Editing a nanobody against a Nitrosocosmicus DUF4325 protein

The target, a DUF4325 domain-containing protein from Nitrosocosmicus: MIGMSVVYVEYMKDVFSSTLTMGPDTREELDKTLINVPYTEIILDFSGIKSMSFEFAKEYCSIKNKSNKTVNEVNLPLELMPIMDKASECNSL

The starting nanobody: QVQLQESGGGLVQAGDSLRLSCAASGRTFDTKASGWFRQAPGKEREFVAGIIFTVDLTHYADFVKGRFTISRDNVKNTVYLQMNSLKPEDTAVYYCAASLRPKVIHEEEDYDYWGQGTQVTVSS

This is the structural model for those sequences.
């Protein structure tokens, strides 16, 4: 349903793996997840993620900032919060 | 496995309020979302409201128009549907459902466990 108030959950471990790093298809998968999804609000569940590279976090934040969707991140492991926070600061400039 | 039991249905008049309860038992820790659906005679079952427990996020069908509120008591493993300003069109059997891994909570396929249903009848 296009433009409807629909709640959609995507699991980052399902889209990628327990280790979030840059690979040849990462930008395409992030576009599919954050921009080319037919929902206005997206919940991204980080359950099961063991590590995330800074390069991934930067690309993720960059693509999220280009999206017109409302993105809510849930279950981000505490040890990954500093990497995500730092990536968000870099991309917001 | 999870068992769900609805309660709180009954006969009320238009404009009245009613609160449905959905008590969960069994391996309830594994459930991550709950939803309410309804089915009127001769119609397909339709989504009413849903809640995703991990983010306390609620979602409602357009016909609800602010009249219903879904909520959860995490201690009692019970989900509620508060129904206000009831209309005869709300007459249906109401089912609660639970999801182990929600993705699109307005779709029946998202739900792994279902209750038996409780009848709500709204007279004019």
């Amino acid at each position: 349903m296009i433009g409807m108030s629909v709640v959609y959950v995507e699991y980052m471990k399902d889209v990628f793996s327990s280790t979030l790093t840059m690979g040849p298809d990462t930008r395409e998968e992030l576009d599919k997840t954050l921009i080319n999804v037919p929902y206005t609000e997206i919940i991204l569940d980080f359950s099961g993620i063991k590590s995330m590279s800074f390069e991934f976090a930067k690309e993720y934040c960059s693509i999220k900032n280009k999206s017109n969707k409302t993105v809510n991140e849930v279950n981000l492991p505490l040890e990954l919060m500093p990497i995500m926070d730092k990536a968000s600061e870099c991309n917001s400039l | 496995q999870v068992q769900l039991q609805e309660s709180g249905g009954g006969l009320v008049q238009a404009g009245d309020s009613l609160r449905l309860s959905c008590a969960a038992s069994g391996r309830t820790f594994d459930t991550k979302a709950s939803g309410w659906f309804r089915q009127a005679p001769g119609k397909e079952r339709e989504f009413v409201a849903g809640i995703i427990f991990t983010v306390d996020l609620t979602h409602y069908a357009d016909f609800v128009k602010g009249r219903f509120t879904i909520s959860r008591d995490n201690v009692k493993n019970t989900v509620y549907l508060q129904m206000n300003s009831l209309k005869p069109e709300d007459t249906a059997v109401y089912y609660c459902a639970a999801s182990l891994r929600p993705k699109v909570i307005h779709e029946e396929e998202d739900y792994d466990y279902w209750g038996q249903g409780t009848q709500v009848t709204v007279s004019s």

The site centers on the target's strand residues Tyr8 to Tyr11, Glu41, Ile43, Asp45, Asn72 and Val74. Around them lie loop residues Met4, Val6, Val7, Tyr39 and Asn75, and helical Asp14. The binder meets this surface mainly with its CDR2 and CDR3 loops. Numbering runs sequentially along each chain, without an antibody scheme. All structures and effects on binding here are computed predictions, not measurements.

The binder's Leu57, in CDR2, rests against target Val7. Is Leu57→Glu a good idea or a bad idea for binding? A bad idea: predicted binding drops, and the candidate has no reliable pose. A carboxylate is probably a poor neighbor for valine, and target Glu41 nearby may repel it. Leu57 stays.

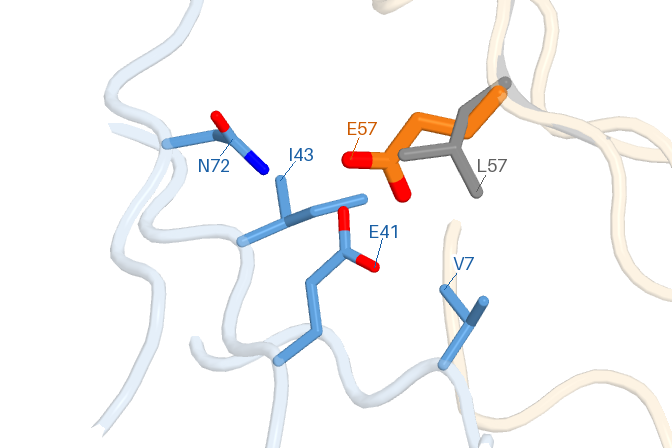
Leu57→Glu laid onto the earlier pose near target Val7, Glu41 and Ile43, with the old side chain gray, the new one orange and target residues blue. Dashes in these pictures mark polar contacts in a single prediction; the text goes by what most predictions agree on, which may be fewer bonds.

Binder Val55 in CDR2 touches target Val74. In CDR3, Arg101 lies against target Tyr11 and forms a salt bridge with Asp14, while Val104 meets Tyr8. Do Val55→Thr, Arg101→Met and Val104→Pro strengthen the binder's hold? No, modelled binding gets weaker, and the edits are dropped. The pose is uncertain. Methionine cannot make the salt bridge and proline restricts the backbone, but neither can be singled out.

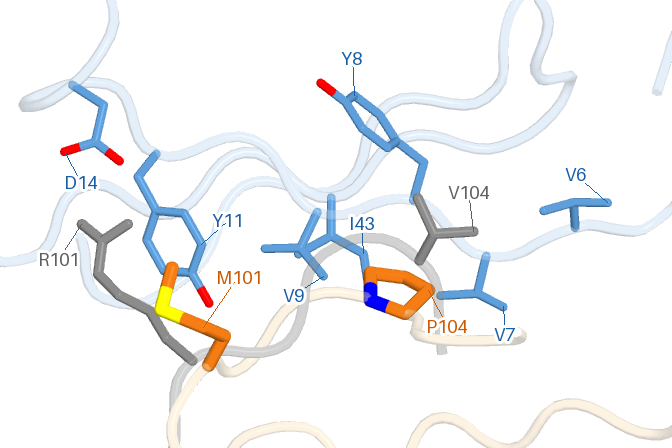
Val104→Pro and Arg101→Met laid onto the earlier pose, near target Tyr8, Tyr11 and Asp14.

The binder's Ile52 in CDR2 grazes target Val7, Val9 and Ile43, its Leu57 touches Val7, and its Pro102 in CDR3 makes a backbone hydrogen bond to Tyr11. Are Ile52→Ser, Leu57→Tyr and Pro102→Ala likely to reinforce the interaction? No, they are predicted to undermine it, leaving no dependable pose. Lost nonpolar surface, a bulky ring or a looser loop could each contribute. The starting design stands.

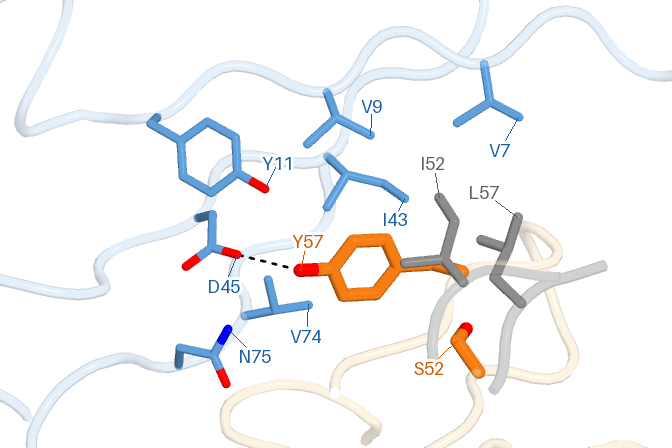
Leu57→Tyr and Ile52→Ser beside target Val7, Val9 and Ile43.

Binder Thr54, in CDR2, only brushes target Asn75. If we introduce Thr54→Val, should we expect the binder to improve? Yes, improvement is expected, and this becomes the best design so far. Val54 settles against target Val74, taking that contact over from binder Val55. The binder's Ile52 now packs against Ile43, and its Leu57 reaches Glu41. Trading a hydroxyl for a methyl keeps the shape and probably suits the nonpolar neighbor.

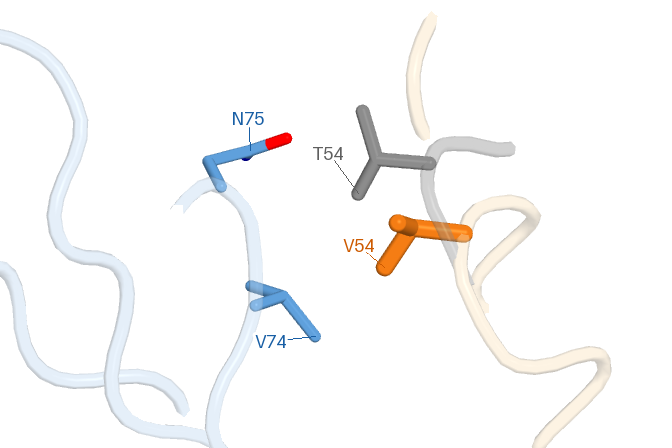
Thr54→Val beside target Val74 and Asn75.

Binder Arg101 contacts target Tyr11 and Asp14. Lys103, also in CDR3, touches Tyr8 and Tyr11, pairs its backbone with Val9 and forms a salt bridge with Glu10. Are Arg101→Gln and Lys103→Leu bad news for binding? Yes, very bad news in the prediction, so neither is kept. No trustworthy pose emerges. Removing both positive charges opposite two acidic residues is a plausible cause, though their shares are unknown.

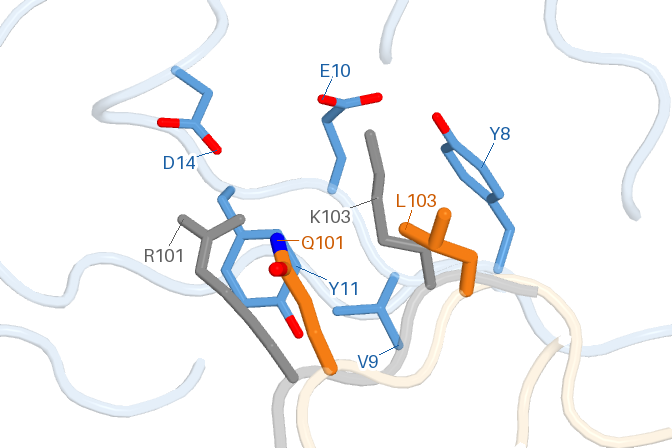
Lys103→Leu and Arg101→Gln near target Tyr8, Glu10, Tyr11 and Asp14.

The binder's Phe29, in CDR1, has no lasting target contact, while its Arg101 engages Tyr11 and Asp14. With Phe29→Ser and Arg101→Lys, would binding get stronger? Yes, it is predicted to, and both edits carry forward. Lys101 keeps the same partners and the salt bridge, so either positive side chain can serve. Ser29 stays off the target, and binder Lys103 loses its touch on Tyr11. The contacts do not explain the gain.

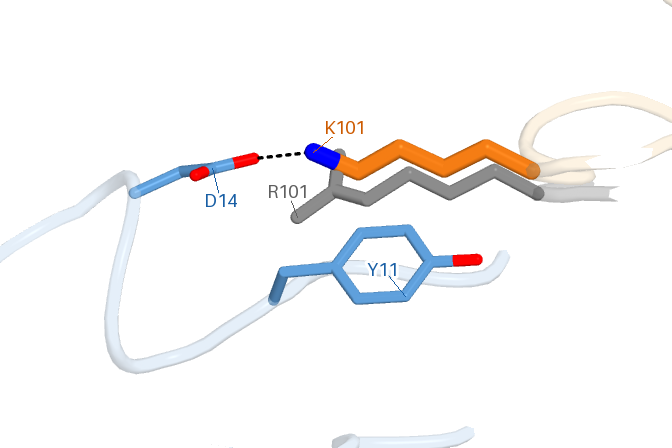
Arg101→Lys beside target Tyr11 and Asp14.

In CDR2, binder Val54 meets target Val74, Leu57 meets Val7 and Glu41, and His59 touches Val6 and Val7 while hydrogen bonding to the Ser5 backbone. Binder Pro102 bonds to Tyr11 through its backbone. Are Val54→Arg, Leu57→Thr, His59→Phe and Pro102→Ala a good idea or a bad one? A bad one: computed binding falls sharply, the pose is unreliable, and all four are discarded. Charged or polar groups replace two nonpolar contacts, and phenylalanine cannot make histidine's hydrogen bond, so several causes are possible.

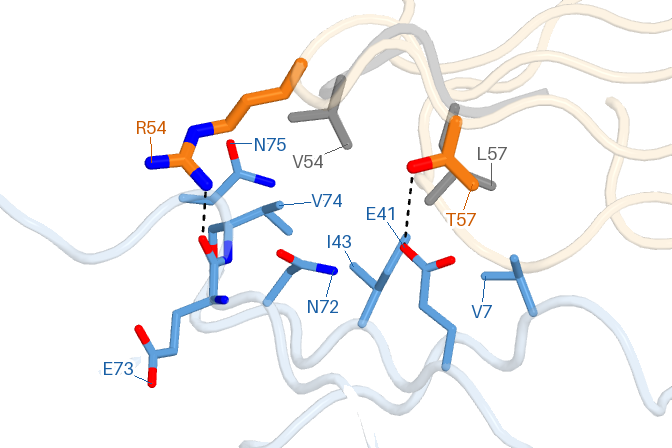
Val54→Arg and Leu57→Thr near target Val7, Glu41, Ile43 and Val74.

Binder Ile105, in CDR3, now only skims target Val7. Does Ile105→Leu strengthen the hold? No, predicted binding gets weaker, and isoleucine stays. Leucine skims Val7 just as lightly, so the contacts offer no explanation for the decline.

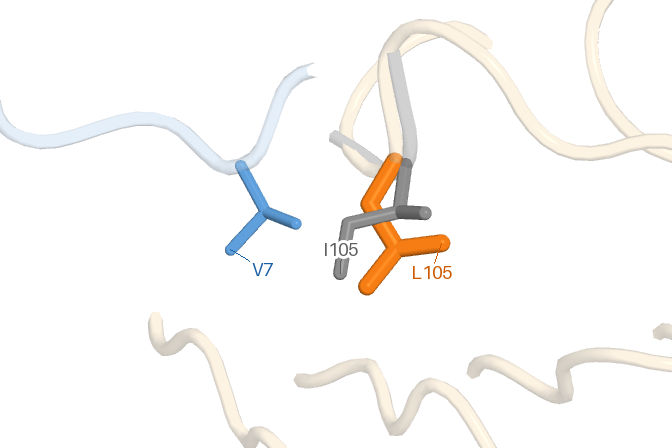
Ile105→Leu beside target Val7.

Binder Leu57 touches target Val7 and Glu41, Pro102 bonds to Tyr11, Lys103 engages Tyr8, Val9 and Glu10, and Val104 leans on Tyr8. Are Leu57→Val, Pro102→Lys, Lys103→Phe and Val104→Thr likely to reinforce the interaction? No, it is predicted to be badly undermined, and none is kept. The model cannot place this candidate with confidence. Rewriting three consecutive CDR3 residues may disturb the loop's fit along the target strand, although the shorter residue at 57 could also matter.

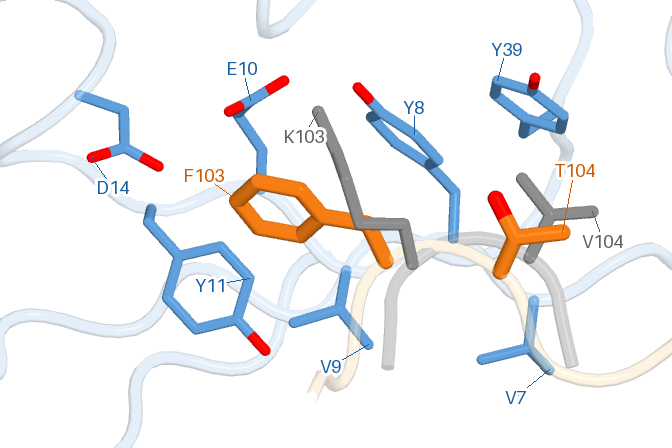
Lys103→Phe and Val104→Thr laid onto the earlier pose, near target Tyr8, Val9, Glu10 and Tyr11.

The binder's Ile52 now sits against target Ile43. Should we expect Ile52→Ser alone to improve things? No, expect a steep decline, with no convincing pose. This single edit shows that the position matters in the model: small, polar serine probably leaves a gap against a hydrophobic patch. Ile52 is retained.

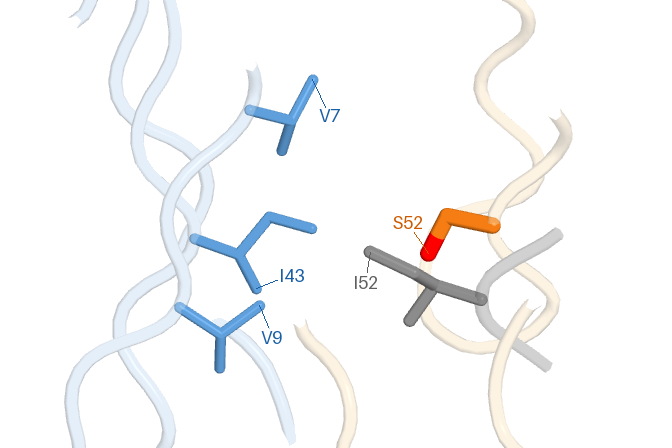
Ile52→Ser near target Val7, Val9 and Ile43.

Binder Val55 now makes only glancing contact with target Ile43 and Val74. Is Val55→Ile bad news for binding? No, the prediction is good news, and this becomes the best design so far. Ile55 packs against target Ile43 and Asn72. Its extra carbon probably fills space that valine cannot quite reach.

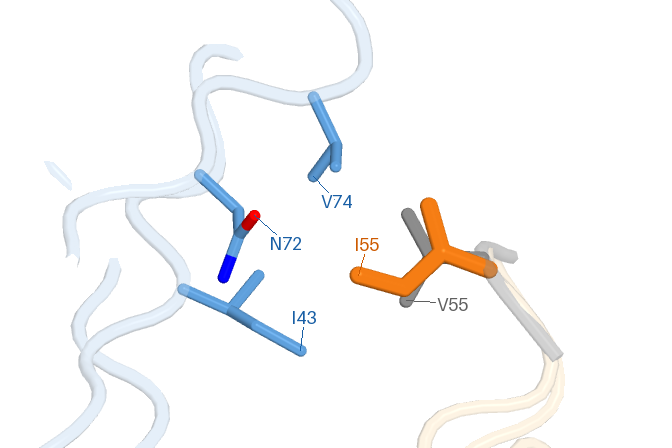
Val55→Ile among target Ile43, Asn72 and Val74.

Binder Ser29 has no stable target contact, Val54 touches Val74, and His106 in CDR3 grazes Ile2 and Val6. With Ser29→Phe, Val54→Ser and His106→Gln, would binding get stronger? No, modelled binding stays about the same, and the edits are not adopted. Gln106 hydrogen bonds to the target backbone at Ser5 and Val7 and packs against Val6 and Val7, while Ser54 only brushes Asn75 and Phe29 stays clear. Binder Ile105 gains Val7 and Ile55 trades Asn72 for Val74, but Ile52 loses Ile43 and Lys103 loses Tyr8. Gains and losses may cancel.

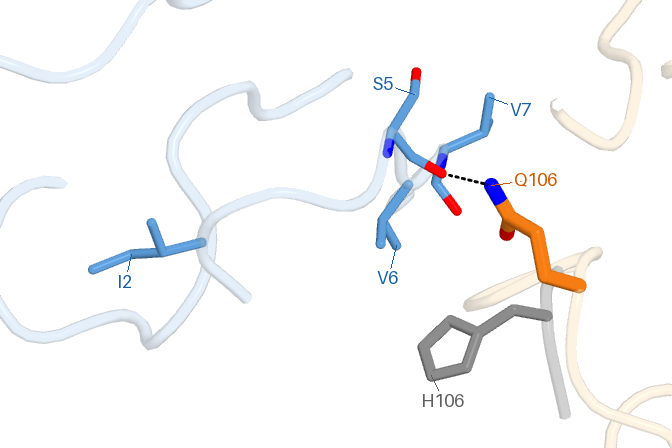
His106→Gln beside target Ser5, Val6 and Val7.

Binder Val54 contacts target Val74, Leu57 contacts Val7, Glu41 and Ile43, and Val104 contacts Tyr8. Are Val54→Ile, Leu57→Trp and Val104→Phe a good idea or a bad one? A bad one, as predicted affinity drops and the edits are set aside. Yet all those contacts survive, with Trp57 also reaching target Asn72 and Phe104 reaching Tyr39. The larger side chains may fit less comfortably, but the contacts alone do not account for the loss.

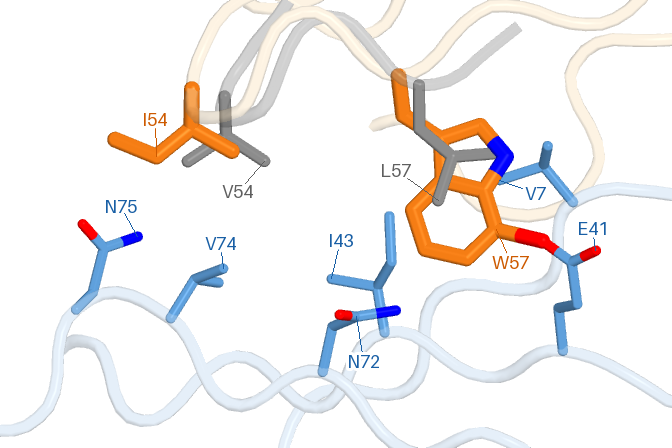
Leu57→Trp and Val54→Ile near target Val7, Glu41, Ile43, Asn72 and Val74.

The binder's Lys32, in CDR1, has no regular target partner. Its Lys103 touches Tyr8, pairs with the Val9 backbone and bridges to Glu10, and its His106 grazes Ile2 and Val6. Do Lys32→Tyr, Lys103→His and His106→Asn strengthen the hold? Yes, they strengthen computed binding, and all three carry forward. Tyr32 packs against target Val9, Tyr11 and Asp45 and hydrogen bonds to Asp45, a setting that suits a ring tipped with a hydroxyl. His103 gives up the salt bridge but keeps Tyr8 and the backbone pairing, adding contact with Tyr11 and another hydrogen bond to the Val9 backbone. Asn106 rests on Val6, and binder Ile105 now packs against Val7 and pairs backbones with it. The broader interface probably helps, though no edit can take sole credit.

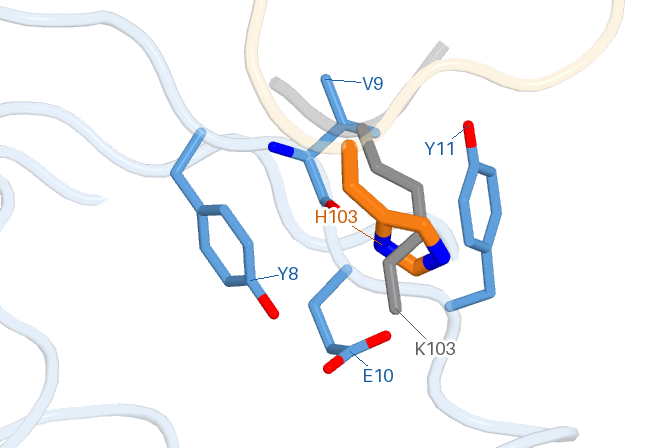
Lys103→His beside target Tyr8, Val9, Glu10 and Tyr11.

In CDR3, binder Ser99, Glu107 and Asp110 lack persistent target contacts, while Ile105 holds Val7 by side chain and backbone. Are Ser99→Ala, Ile105→Leu, Glu107→Leu and Asp110→Glu likely to reinforce the interaction? Yes, reinforcement is predicted, giving a new best design so far. Leu105 keeps both links to Val7 and also reaches Val9; the other three remain off the target. Binder Ile55 loses Ile43, and His59 loses Ser5 and Val6. Since Ile105→Leu fared worse alone earlier, either the backbone pairing now positions leucine better or the accompanying edits supply the gain.

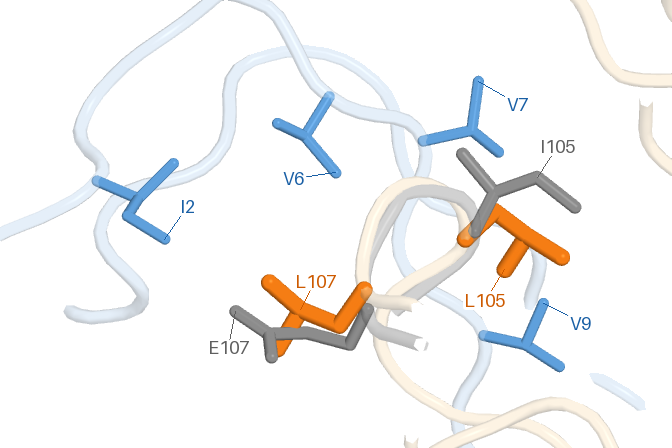
Ile105→Leu and Glu107→Leu with target Val6, Val7 and Val9.

Binder Val54 sits against target Val74, and Lys101 touches Tyr11 and bridges to Asp14. Should we expect Val54→Tyr and Lys101→Gln to improve the binder? No, expect a decline, so both are left out. Tyr54 lies against target Asn75 instead of Val74, Gln101 keeps Tyr11 but loses the salt bridge, and binder Leu105 slips off Val9. Any of these losses could be responsible.

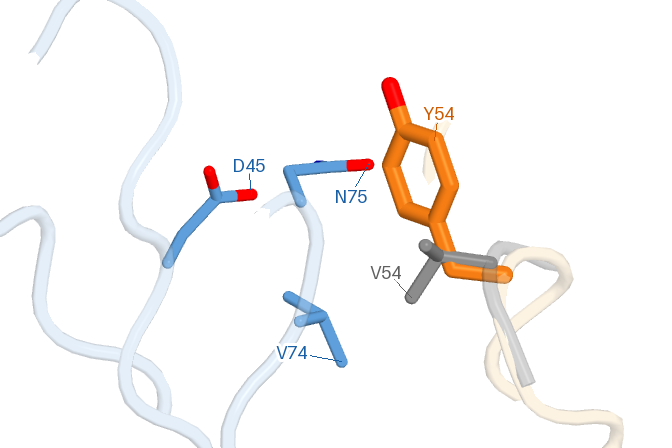
Val54→Tyr near target Asp45, Val74 and Asn75.

The best design overall carries Phe29→Ser, Lys32→Tyr, Thr54→Val, Val55→Ile, Ser99→Ala, Arg101→Lys, Lys103→His, Ile105→Leu, His106→Asn, Glu107→Leu and Asp110→Glu. It is predicted to bind far better than the start, with a confidently modelled interface.

Its sequence is: QVQLQESGGGLVQAGDSLRLSCAASGRTSDTYASGWFRQAPGKEREFVAGIIFVIDLTHYADFVKGRFTISRDNVKNTVYLQMNSLKPEDTAVYYCAAALKPHVLNLEEEYDYWGQGTQVTVSS

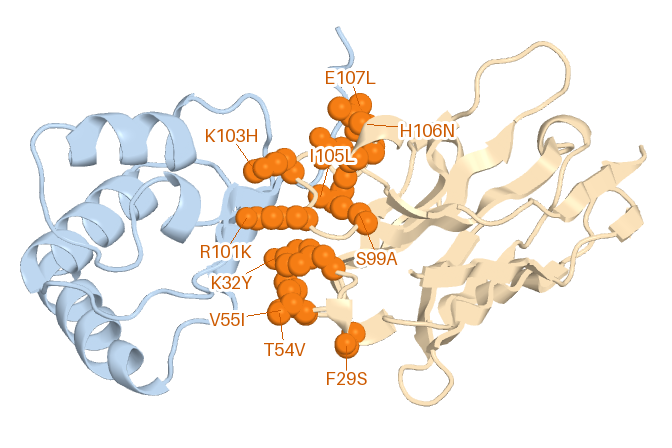
The final complex, with the target pale blue, the binder pale orange and side chains that differ from the start as orange spheres.

What does this target want from a binder? The predictions favor aliphatic CDR2 side chains over the target's Val7, Ile43, Asn72 and Val74: isoleucine at binder positions 52 and 55, valine at 54 and leucine at 57. Single edits support each choice.

They also favor a CDR3 that follows target residues 6 to 11, with backbone hydrogen bonds from binder Pro102, His103 and Leu105, Val104 against Tyr8, and a positive charge at 101 facing Asp14. The salt bridge to Glu10 appears dispensable. In CDR1, binder Tyr32 adds a ring against Val9 and Tyr11 and a hydrogen bond to Asp45, though it is only tested alongside other edits.

The predictions argue most directly against serine at 52 and glutamate at 57. Candidates that remove the charge at 101, replace Pro102 or put bulky rings at 54, 57 or 104 also fare worse, always with other edits present. Extra contacts alone do not guarantee better predicted binding.